# Reshaping a nanobody against a Bacteroidales histidine kinase

The target is a Bacteroidales histidine kinase, possibly just one domain of it: MVPFSCRERVQPFCQSDFRAFPANAGQEGTGKPEDKAELALYKAQIDPHFLFNTLNTLYGLVIQKSEKAESAFAQFADMVQYMYTHAKDDTVAVRDEIDYIGHYIDLQSLRLNRHTKVVWECETDDDTLRIPPMLLVTFVENAFKYGASSSKDCTIRIRMEIEEGALRFTTQNGIMKKRHEKEPAVGIENCRARLELLYPGRFTLTAREENSEYELNLTIRLK

The starting nanobody is: QVQLVESGGGSVQAGGSLRLSCAASGNTFRILFAGWFRQAPGKEREGVAALTASDGSTYYADSVKGRFTVSLDNAKNTVYLQMNSLKPEDTALYYCAAIVIIRGPNPPDNKVYFYWGQGTQVTVSA

All structures and binding outcomes here are computed, not measured. Residues are numbered sequentially along each chain, without an antibody numbering scheme.

The site is largely helical. The nanobody's Phe33 (CDR1), Phe37 (framework) and Phe114 (CDR3) cover a hydrophobic surface that includes target Leu51, Phe52, Leu55, Phe73 and Phe76. Every swap is in the nanobody, and each mutant is compared with its parent, the best design so far.

## Thr52 to Arg, Ser54 to Gly

In CDR2, Thr52 grazes target Pro48 and Ser54 rests against target Tyr42. The mutant is predicted to bind worse and is dropped. It has no reliable pose, so contacts cannot explain why.

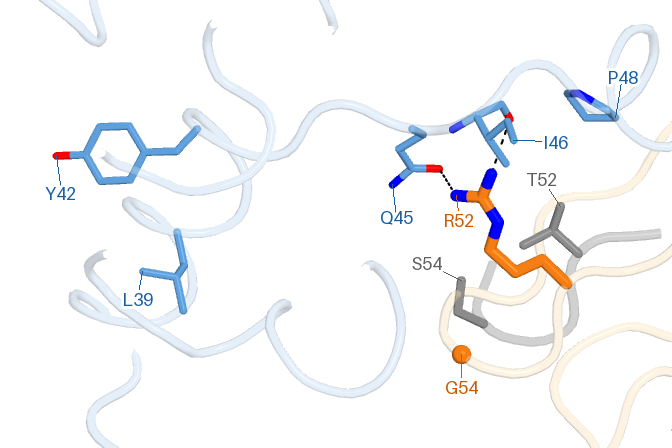
Thr52 to Arg and Ser54 to Gly near target Tyr42 and Pro48, with old side chains gray, new ones orange and target residues blue. The close-ups each come from a single predicted structure, whose polar contacts are dashed; the text goes by what most predictions agree on, which may be fewer bonds.

## Arg103 to Asn, Pro108 to Phe

In CDR3, Arg103 forms a salt bridge with target Glu34, while Pro108 brushes target Ala25 and Gln27. This pair badly underperforms in silico and is discarded. Again the pose is uncertain, though losing a rigid proline could unsettle the loop.

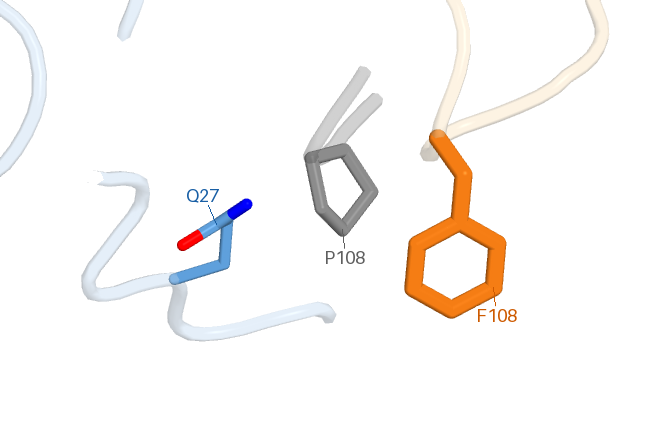
Pro108 to Phe near target Gln27.

## Arg103 to Lys, Tyr113 to Asp

Arg103, the partner of target Glu34, is swapped along with CDR3's Tyr113, which lies against target Arg19 and Ala20. The modelled interface improves, making this the parent.

Lys103 has no lasting contact and Asp113 only skims target Phe13, so the salt bridge appears dispensable. The pose shifts: nanobody Arg30 gains a hydrogen bond to target Tyr84, and nanobody Val112 meets target Gln81. The benefit may come from this repositioning.

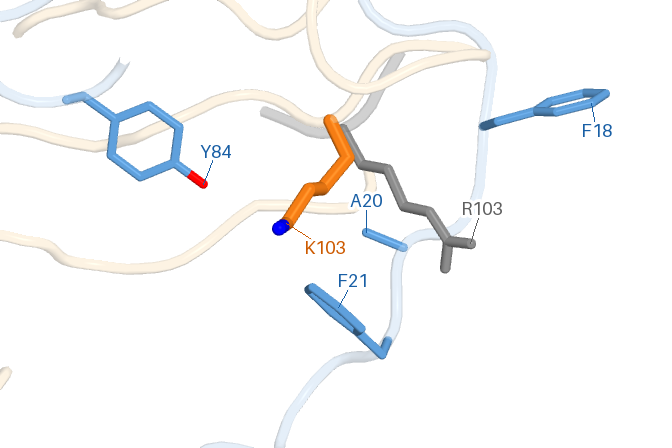
Arg103 to Lys with target Phe18, Ala20, Phe21 and Tyr84.

## Thr52 to Tyr

Thr52 still makes only glancing contact with target Pro48. Tyrosine is predicted to bind better and is carried forward.

With a shift in pose, Tyr52 contacts target Gln45, Pro48, Leu51 and Met83 and hydrogen-bonds to the target's Ile46 backbone. Nanobody Asp55 also gains a hydrogen bond to target Gln45. A broad ring with a polar tip probably suits this spot, covering hydrophobic surface while reaching exposed backbone.

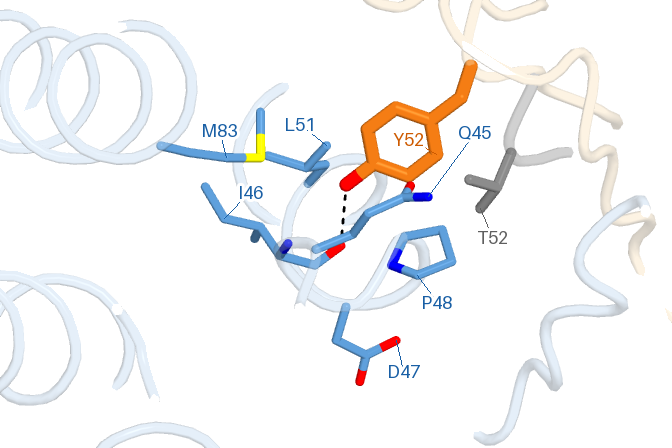
Thr52 to Tyr among target Gln45, Ile46, Pro48, Leu51 and Met83.

## Ser57 to Gly, Ile101 to Leu

Ser57 in CDR2 brushes target Gln45, and Ile101 in CDR3 leans on target Tyr84. Together the swaps are expected to hurt, so the parent stays.

Neither new residue holds a contact, and the shifted pose loses Asp55's bond to target Gln45. Leucine's different branching or glycine's flexibility could be responsible.

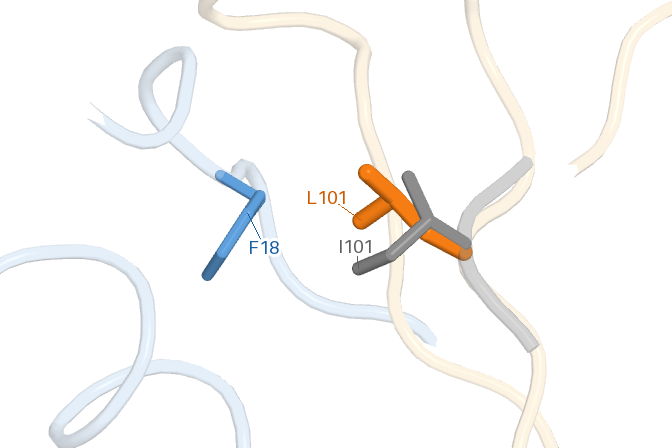
Ile101 to Leu near target Phe18.

## Ala50 to His

Ala50 in CDR2 sits against target Phe52. The modelled interface deteriorates, and alanine is retained.

His50 reaches target Pro48 and His49 as well as Phe52, but the pose moves and Asp55 loses its bond to target Gln45. The larger, polar ring may crowd this spot: touching more need not mean fitting better.

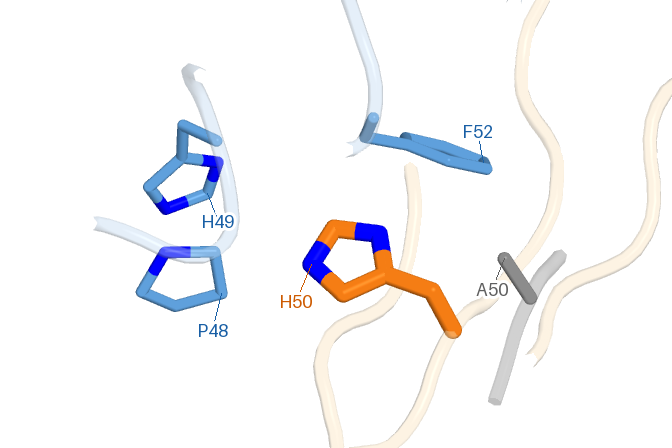
Ala50 to His beside target Pro48, His49 and Phe52.

## Thr28 to Asn, Tyr52 to Thr, Ser54 to Gly

Thr28 in CDR1 and Ser54 have no stable contacts in the parent, whereas Tyr52 spans target Gln45, Pro48, Leu51 and Met83. The mutant underperforms in silico and is set aside.

The pose shifts, and none of the new residues engages the target consistently. Removing the ring is the likeliest cause, although the swaps are not separated.

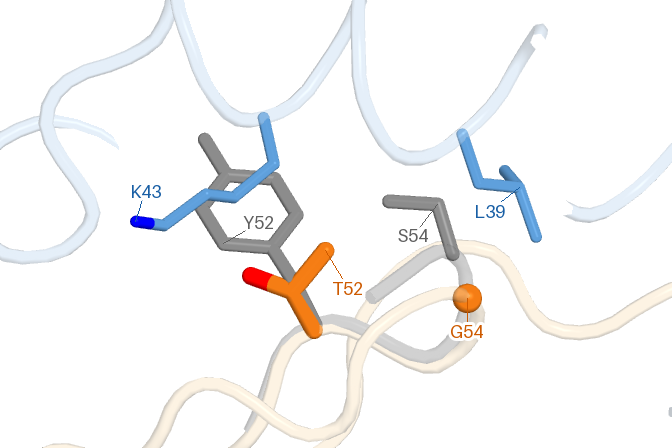
Tyr52 to Thr and Ser54 to Gly near target Leu39 and Lys43.

## Tyr52 to Glu, Ser57 to Lys

Charged residues replace Tyr52, bonded to the target's Ile46 backbone, and Ser57, which grazes target Gln45. Predicted binding is far worse, leaving the parent in place.

Glu52 hydrogen-bonds to target Tyr84 instead, and Lys57 finds no steady partner. In the altered pose, nanobody Ile99 leaves target Leu51 and Val112 loses its backbone bond to target Gln81. A carboxylate is probably a poor cover for the hydrophobic patch.

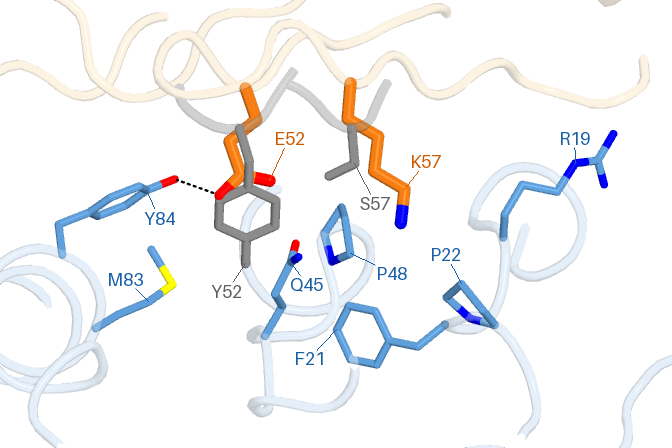
Tyr52 to Glu and Ser57 to Lys with target Gln45, Pro48, Met83 and Tyr84.

## Arg30 to Glu, Tyr59 to Ile, Gly104 to Ser

Arg30 in CDR1 and Gly104 in CDR3 have no persistent contacts at this stage, and the nanobody's Tyr59, in CDR2, touches target Pro48. The combination is expected to help and becomes the parent.

Glu30 hydrogen-bonds to target Tyr84, Ile59 fits against target Pro48, His49 and Phe52, and Ser104 stays uninvolved. Either the new bond or the compact hydrophobic side chain could explain the gain, which comes despite Asp55 losing its bond to target Gln45.

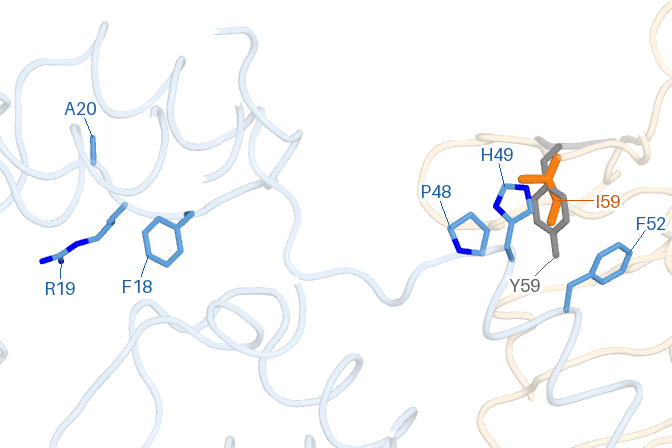
Tyr59 to Ile beside target Pro48, His49 and Phe52.

## Phe33 to Ile, Phe114 to Ile

Phe33 covers target Pro48, Leu51, Phe52 and Leu55, while Phe114 covers target Leu55, Leu58, Phe73, Phe76 and Ala77. The modelled interface deteriorates sharply, so both rings stay.

As the pose shifts, Ile33 keeps only a light touch on target Leu51, and Ile114 loses target Leu58 and Ala77. Isoleucine is hydrophobic too, but seems too small to fill the same space.

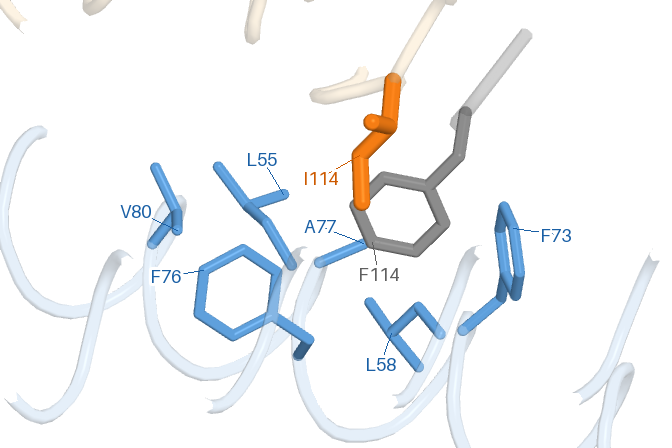
Phe114 to Ile among target Leu55, Leu58, Phe73, Phe76 and Ala77.

## Tyr52 to Gln, Val112 to Trp

Tyr52 occupies the patch around target Pro48. Val112 nestles against target Ala77, Val80 and Gln81, with a backbone hydrogen bond to the last. This mutant is predicted to bind much worse and is dropped.

Gln52 merely skims the patch, and Trp112 contacts target Val80 and Tyr84 without the backbone bond. The pose moves, costing Glu30 its bond to target Tyr84. Both the missing tyrosine and tryptophan's bulk may contribute.

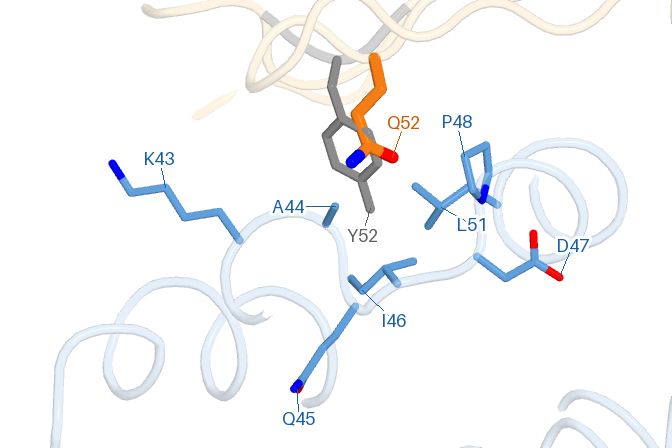
Tyr52 to Gln near target Lys43, Ile46, Pro48 and Leu51.

## Tyr52 to Thr, Lys103 to Arg

Both positions return to their starting residues, replacing the ring over target Pro48 and Leu51 and a lysine that grazes target Tyr84. The reversal is expected to hurt, and the parent stands.

Thr52 only brushes target Pro48, and Arg103 recovers no salt bridge. The lost tyrosine contacts probably matter most.

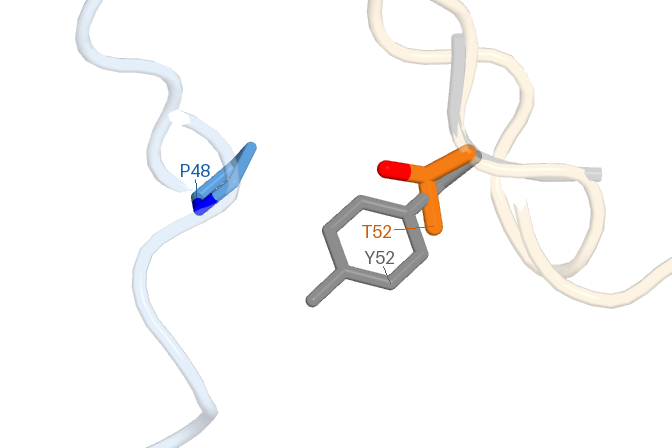
Tyr52 to Thr beside target Pro48.

## Tyr52 to Asn, Ile59 to Met

Tyr52 and Ile59 both meet target Pro48, with Ile59 also touching target His49 and Phe52. In silico the mutant underperforms by a wide margin and is discarded. No dependable pose emerges, so the structural cause remains unknown.

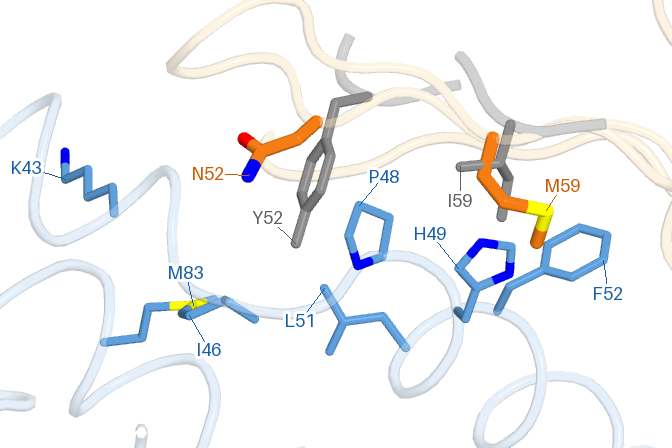
Tyr52 to Asn and Ile59 to Met near target Pro48, His49, Leu51 and Phe52.

## Tyr52 to Thr, Ile59 to Tyr

The same neighbours of target Pro48 revert to their starting residues. Predicted binding is worse, and the parent is kept.

Thr52 grazes target Pro48, nanobody Tyr59 contacts target His49 and Phe52, and the shifted pose separates Ile99 from target Leu51. A ring at position 59 apparently cannot replace one at 52.

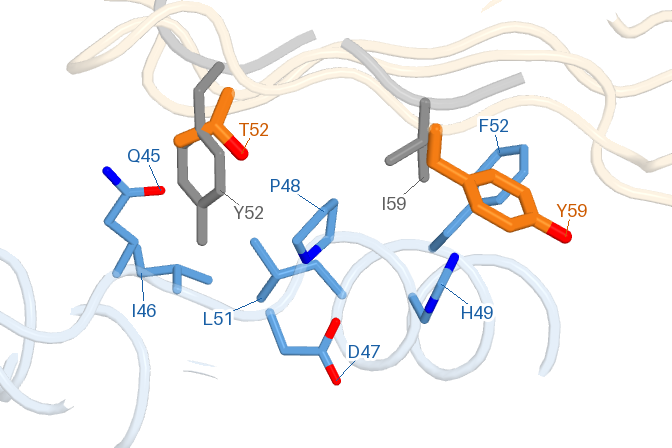
Tyr52 to Thr and Ile59 to Tyr near target Pro48, His49, Leu51 and Phe52.

## What this target wants from a binder

The best design overall is: QVQLVESGGGSVQAGGSLRLSCAASGNTFEILFAGWFRQAPGKEREGVAALYASDGSTIYADSVKGRFTVSLDNAKNTVYLQMNSLKPEDTALYYCAAIVIIKSPNPPDNKVDFYWGQGTQVTVSA

It carries Arg30 to Glu, Thr52 to Tyr, Tyr59 to Ile, Arg103 to Lys, Gly104 to Ser and Tyr113 to Asp. It is predicted to bind far better than the start, with a confidently modelled interface.

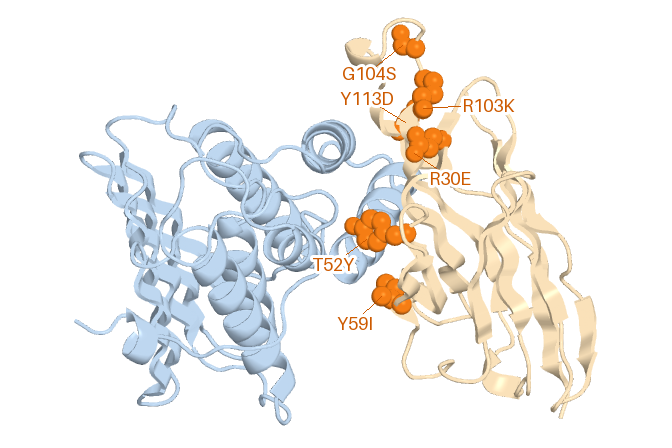
The final complex, with the target pale blue, the nanobody pale orange and changed side chains as orange spheres.

The predictions favor broad hydrophobic coverage of the target's helices, supplied by nanobody Phe33, Phe37, Ile99, Phe114 and Trp116. The clearest preference is tyrosine at nanobody position 52, covering target Pro48, Leu51 and Met83 while bonding to the Ile46 backbone. Small Ala50 is also preferred over histidine.

Compact hydrophobic residues at nanobody positions 59, 101 and 112 belong to the favored design, though none was tested alone. Around them, nanobody Glu30 hydrogen-bonds to target Tyr84, Arg45 hydrogen-bonds to target Asn56, and Asp55 forms a salt bridge with target Lys43.

The predictions argue against small or charged replacements for Tyr52, or amides there, and against shrinking Phe33 and Phe114 together. Added bulk is disfavored at position 50 and possibly at 112.